Designing a minibinder against a manganese transport regulator

The target, a manganese transport regulator from Eubacteriales: MEDYLEMIYRICKEENYVRMNQLASNLNVRPSSSTKIVQKLNSIGLVNYEKYGLINLTEKGEKIGEFLYHRHMVIEKFLNIIGVEDSILKDTELMEHYVRPMVLKNIEQFIKFLDSNPGILQKYYEYLKNNNQQF

The starting binder, 63 residues long: MDEEFERELLEIARRPRESGLSPSELRMLFQAGLYAGLFDEDDESIAELDELIDELEAEEARQ

Backbone model:
Amino acid sequence: MEDYLEMIYRICKEENYVRMNQLASNLNVRPSSSTKIVQKLNSIGLVNYEKYGLINLTEKGEKIGEFLYHRHMVIEKFLNIIGVEDSILKDTELMEHYVRPMVLKNIEQFIKFLDSNPGILQKYYEYLKNNNQQF
Amino acid sequence: MDEEFERELLEIARRPRESGLSPSELRMLFQAGLYAGLFDEDDESIAELDELIDELEAEEARQ
């Protein structure tokens, strides 16, 4: 369910609407599977959907979708900072579903601190190079 | 007048088998709603929802 709402948000930022087959294609799932989830999201007031029609976000759906997108971006940046490269998208998607909002807020503050203090991050990378040579 | 999202989550939490939402999905929606500021709360409704979801998650874990 989270992946669907996040993807609808990403597409709607650019196009204002999403079609069911477009959503299913972007998520690499069957359209019948995506229909069930979209109907569930509609029933709880997060998306507007008419059968065979276009999907768009309600105001509440947009706010939740924005949070899910933000969560993805924060986790991805954190993983990048600590040295995850080749599998970063997969690892982000696996990890983000288990990061509660308070933990996410603290991770984000830590990232902002590092962005404001690039010398600290450089010292961390020097530590890794000197101690395990696997950075 | 209408805290529609909060009311719908409460109705779902009180009758979980009617919605088709898992306890995990309901927890995620609750947490996301708290973070996004979607609850025009009195504290009792938020505490009630939190407690109901805790019970549903504990029940799921026993299965």

The target's site combined nonpolar residues (M1, L5, L41, I44, L46, I64, F67, P101) with mostly positive charges (K40, K60, K63, R100, and the negative E2). All structures and outcomes here were computed, and none was checked by experiment. Mutations always refer to the binder, and each round was made from, and compared with, the running best. Initially that was the three-helix starting design, which had no reliable docked position.

Round 1 tried F5T/G20A/E25R/L29E, and predicted binding was weaker. The mutations replaced hydrophobic side chains with polar ones, stiffened a loop and reversed a charge. Neither design docked reliably, so no contact could explain the difference.

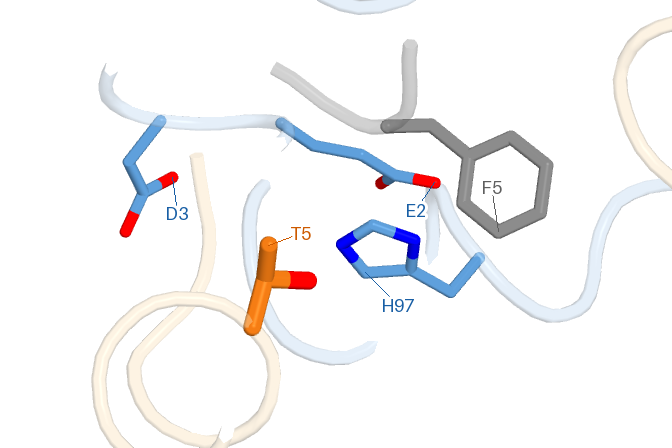
F5T near target E2, D3 and H97, with the old binder laid onto the new pose, the old side chain gray, the new one orange and target residues blue. Each close-up shows one of several predicted models, with close polar atoms joined by dashes; only those that persist from model to model count as bonds in the text.

In round 2, E8I/E25Y/A36D was predicted to impair binding. Two acidic side chains were removed and another introduced, but the binder's placement remained uncertain and the cause unclear.

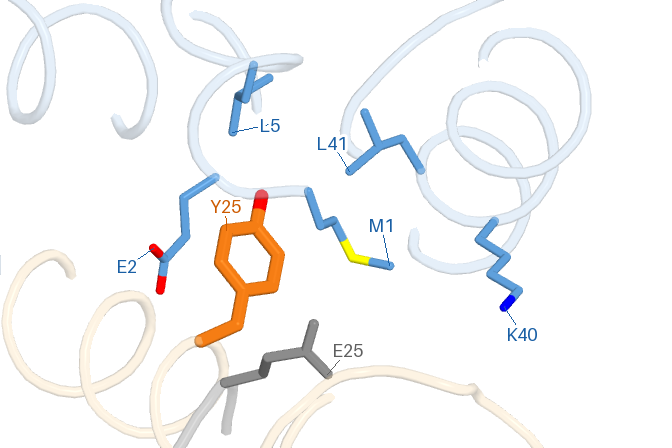
E25Y with target M1, E2, L5, K40 and L41.

Round 3 made E8L/L21I, which improved predicted binding and became the running best. The binder now had a well-defined position. Its L8, in the first helix, rested on target I44, while its I21, in the following loop, touched target K40 and I44. Leucine plausibly suited that nonpolar surface better than glutamate, although the two mutations were not tested separately.

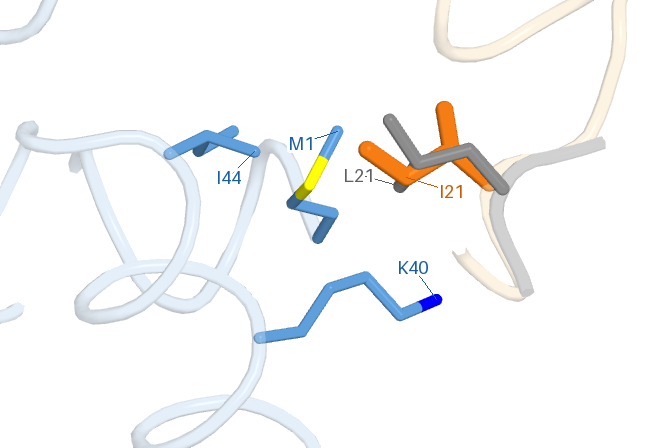
L21I with target M1, K40 and I44.

With F5W/E25F/M28F in round 4, predicted binding was essentially unchanged, and the running best stayed. Binder W5 met target L46, K60 and I64, just as F5 had. In the second helix, F25 gave up the salt bridge to target K40 and added contact with target E2 and L41, while F28 reached target I64, F67 and L68. Binder L29, A32 and A36 each lost contact with part of the site, perhaps offsetting what the rings gained.

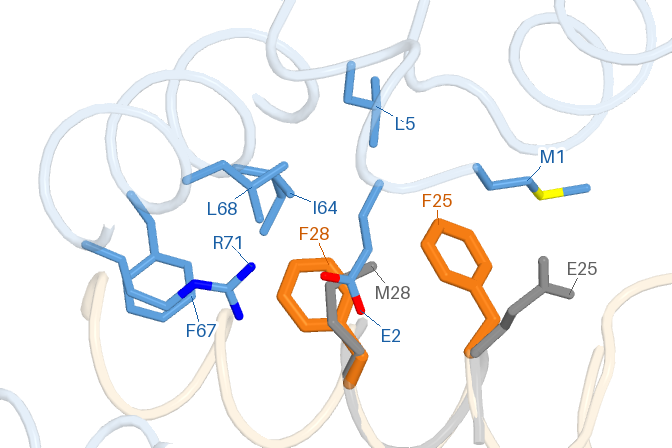
M28F and E25F with target M1, E2, I64, F67 and L68.

Round 5, I21K/A32Q, gave much weaker predicted binding. Binder I21 had lain against target K40 and I44, and A32 against target I64 and F67, but the variant no longer docked reliably. A lysine beside another lysine could be repelled, and glutamine may have been too large and polar for the alanine's place.

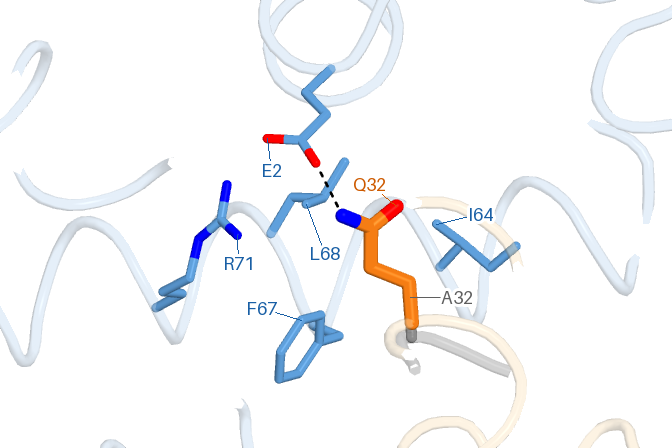
A32Q with target E2, I64, F67, L68 and R71.

After Q31D/Y35A in round 6, predicted binding was stronger, making this the running best. Both positions lay in the second helix. Binder D31 retained the glutamine's contact with target P101 and added a salt bridge to target R100. Binder A35 still touched target F67 and P101, losing only the tyrosine's reach to target K105. The charge pair may have helped, and the large ring seemed dispensable.

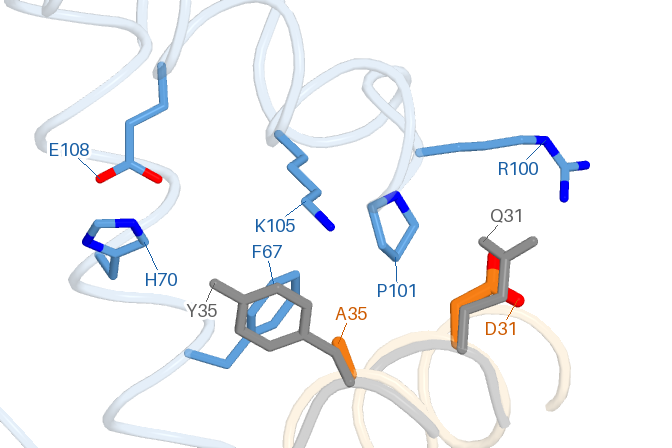
Y35A and Q31D with target F67, R100, P101 and K105.

Round 7 introduced F5Y/L29F, and predicted affinity was lower. Binder Y5 had the same neighbors as F5. In the second helix, L29 had touched target M1 and I44, and F29 extended this to target L41 and L46. The broader contact did not account for the decline.

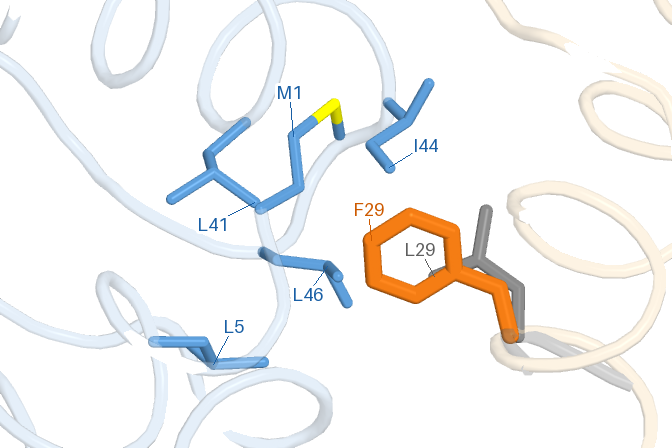
L29F with target M1, L5, L41, I44 and L46.

The variant from round 8, L8K/L29F/I46V, was expected to be a weaker binder. Its F29 spread over the same patch, and its V46, in the third helix, stayed off the interface. Binder K8 still touched target I44, but put a charge against a nonpolar side chain. Binder I21 also lost target K40, and D31 lost its salt bridge, which may have outweighed the easing of repulsion between binder R27 and target R100.

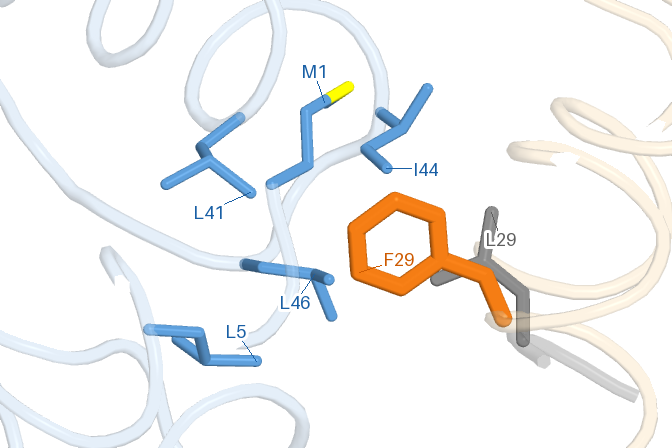
L29F, made alongside L8K and I46V, with target M1, L41, I44 and L46.

In round 9, L8M/I21Y/E25D/L38N reduced predicted binding, and the model could no longer place the binder with certainty. Binder L38, in the loop after the second helix, had nestled against target K60, K63 and I64, a surface that polar asparagine would probably cover less well. Shortening E25 might also have strained its salt bridge to target K40, but no single cause could be identified.

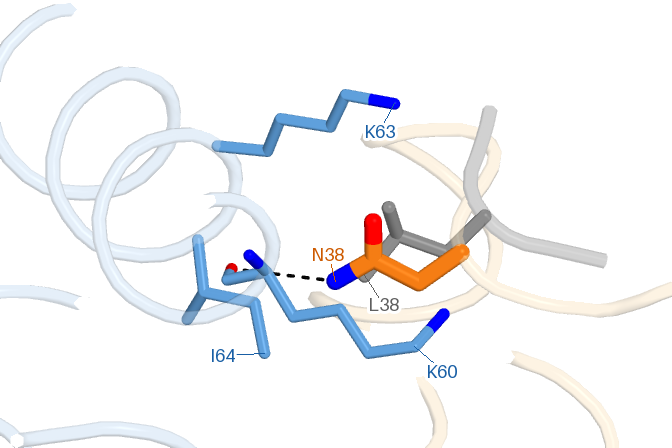
L38N with target K60, K63 and I64.

Round 10 combined F5Y/I12A/M28R/L29F, and predicted affinity was higher, so it became the running best. Binder F29 now touched target M1, E2, L41, I44, L46 and I64, and both Y5 and L9 gained contact with target I44. Binder R28 stayed against target E2, left target M1 and hydrogen-bonded to the backbone of target H97, while E25 lost its salt bridge. Position 12 only grazed target I44, before and after.

This variant differed from that of round 7 only by I12A/M28R, so one or both of those made the difference. Arginine could suit the acidic neighbor, and the smaller alanine might have let the helices settle around the new ring.

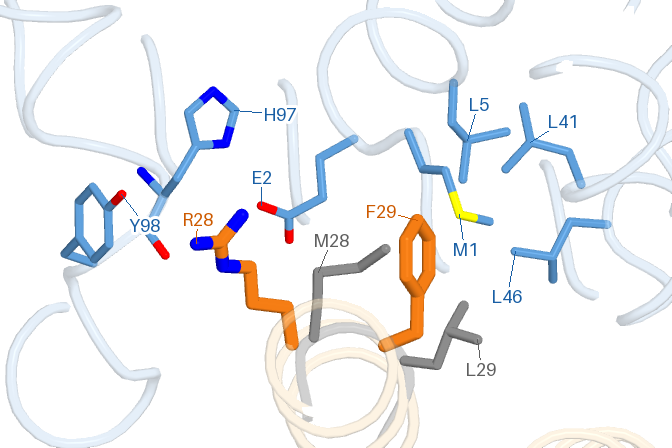
L29F and M28R with target M1, E2, L41, L46 and H97.

L34I/F39L/A47Q, in round 11, greatly improved predicted binding and was carried forward. These positions, in the second helix, the next loop and the third helix, had no lasting contact with the target before or after. Elsewhere, binder D2 formed a salt bridge with target K60 and binder E4 came against the same lysine, while Y5 left target I44. The effect was presumably indirect, perhaps through the packing of the binder's own helices. In this model, binder E25 again paired with target K40, and R28 lacked its backbone hydrogen bond.

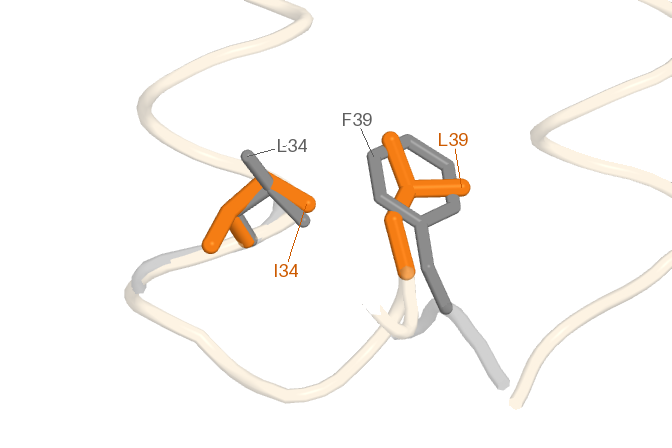
L34I and F39L, with no target residue close enough to draw.

Round 12 tested D2E/L8F/E25F/R27Q, and predicted binding was far weaker, with no dependable docked position. The mutations altered the binder's acidic partner for target K60, removed its partner for target K40 and enlarged the side chain on target I44. Removing binder R27 from beside the like-charged target R100 did not compensate. E25F had been tolerated in round 4, so it could not simply be blamed.

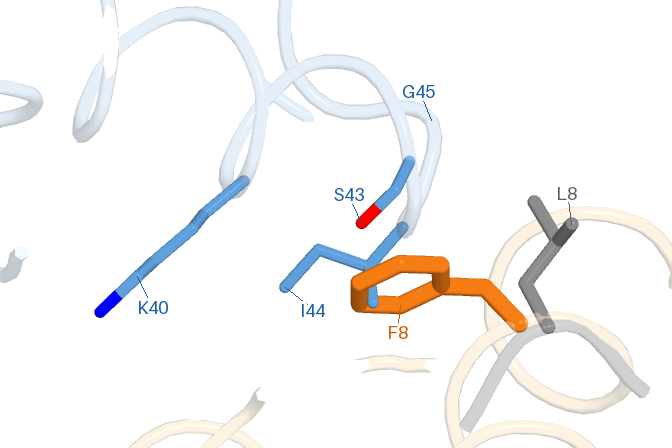
L8F near target K40, S43, I44 and G45, with the variant laid onto the earlier design's pose.

Round 13, L10R/L26M/D54S, left predicted binding about the same and was not kept. The mutations fell one in each helix, and neither the old nor the new side chains engaged the target consistently.

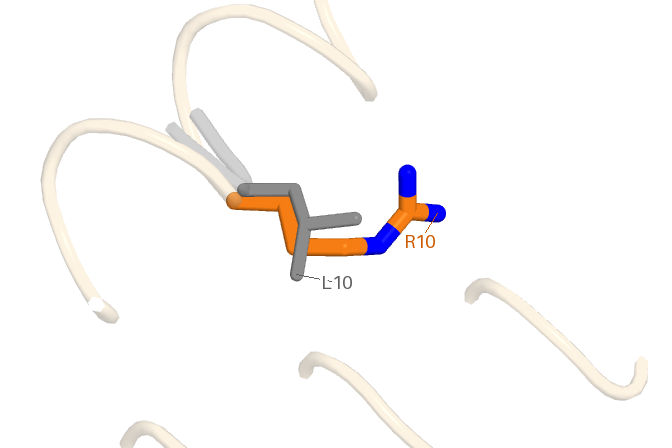
L10R, with no target residue close enough to draw.

For R28Y/F29Y in round 14, predicted affinity was lower. Binder Y28 kept target E2, reached target L68 and hydrogen-bonded to target R71. Binder Y29 preserved the nonpolar contacts and hydrogen-bonded to the backbone of target M1 and E2. However, binder I21 lost target M1, and D31 lost target P101. The new bonds may not have repaid the cost of burying a hydroxyl and removing a positive charge beside target E2.

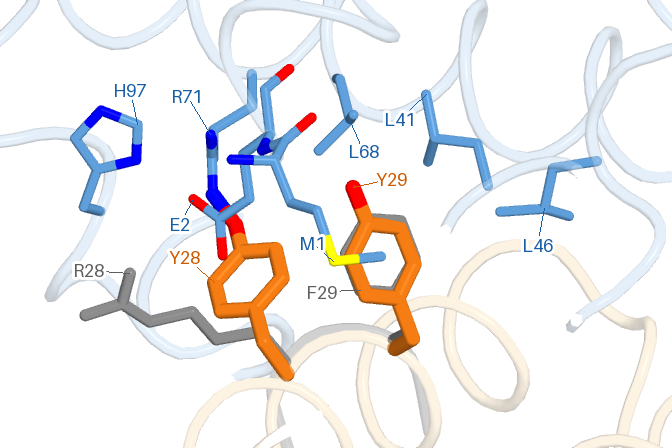
F29Y and R28Y with target M1, E2, L41, L46, L68 and R71.

Round 15 made D2Q/Y5N/F29N, which was predicted to impair binding severely, and the binder lost its defined position. Glutamine could not form a salt bridge with target K60. Small, polar asparagines replaced the ring on target L46 and K60 and the ring in the main hydrophobic patch, probably leaving both surfaces poorly covered.

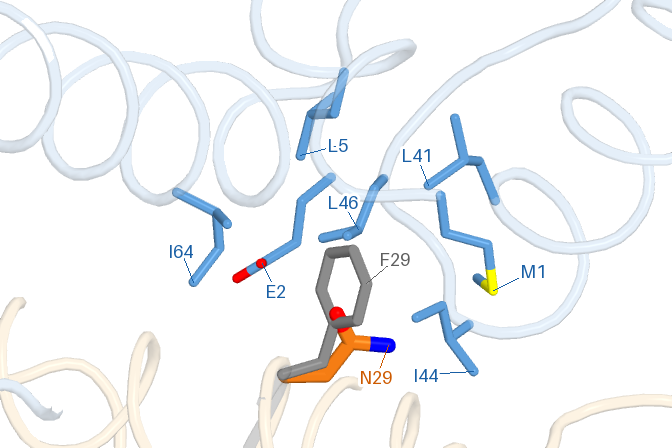
F29N near target M1, L41, I44, L46 and I64, with the variant laid onto the earlier design's pose.

With L8Y/A32S/E55R/R62A in round 16, predicted binding was reduced. Binder Y8 spread from target I44 onto S43 and G45, while binder S32 kept target F67 but lost I64. Positions 55 and 62, in the third helix, stayed clear of the target. As in round 5, a polar residue at position 32 may have been a poor match for its nonpolar neighbors.

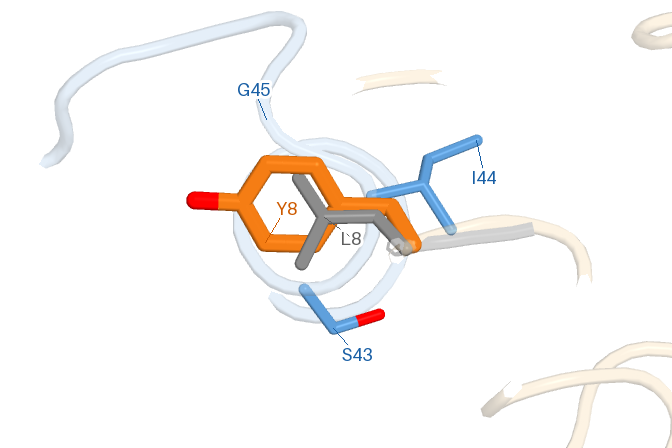
L8Y with target S43, I44 and G45.

Round 17 tried Y5F/E25L, and the result was expected to be a much weaker binder. Its F5 kept target L46 and K60 and added I64, and its R28 gained a salt bridge with target E2. Yet binder L25 could not pair with target K40 and only brushed target M1, and binder A32 lost target I64. Losing the glutamate without a ring's compensating contact, as seen in round 4, was a plausible cause, though Y5F may have contributed.

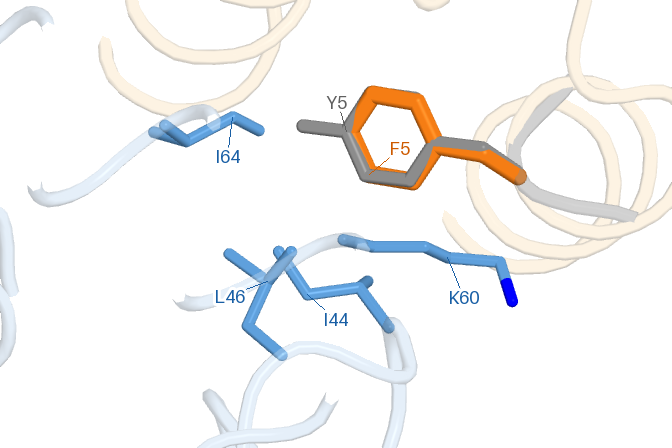
Y5F with target I44, L46, K60 and I64.

The best design overall came from round 11. It carried the mutations of rounds 3, 6, 10 and 11, docked in a well-defined position, and had far stronger predicted binding than the start.

Its sequence: MDEEYERLLLEAARRPRESGISPSELRRFFDAGIAAGLLDEDDESIQELDELIDELEAEEARQ

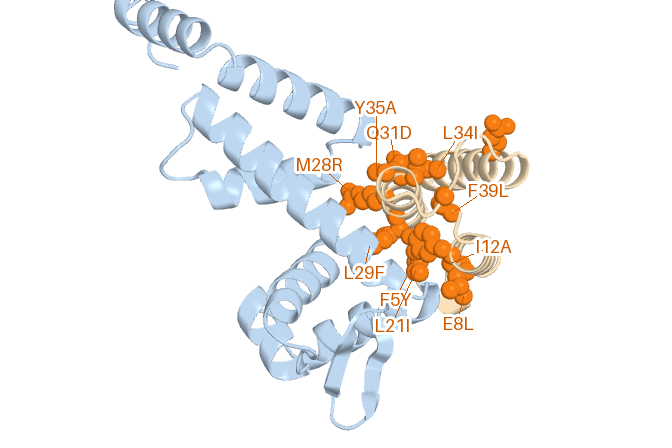
The final complex, with the target pale blue, the binder pale orange and side chains that differ from the start as orange spheres.

The predictions favored a hydrophobic center with acidic residues around it. Binder F29 covered the target patch around M1, L41, I44, L46 and I64, though it appeared in an improved design only alongside I12A/M28R. Binder Y5 lay on target L46 and K60, with aliphatic L8 and L9 on target I44, I21 on target M1 and K40, and L38 on target K60, K63 and I64. Alanines at binder positions 32, 35 and 36 fitted against the surface formed by target I64, F67 and P101.

At the rim, the favored design paired binder D2 and E4 with target K60, binder E25 with target K40, and binder D31 with target R100, and placed binder R28 beside target E2. Since mutations came in groups, these preferences remained inferences. The predictions argued against polar replacements at binder positions 29, 32 and 38, lysine or large rings at 8 and 21, and removing the acids that faced target lysines. Extra contacts alone did not ensure stronger predicted binding, and residues away from the interface could matter greatly.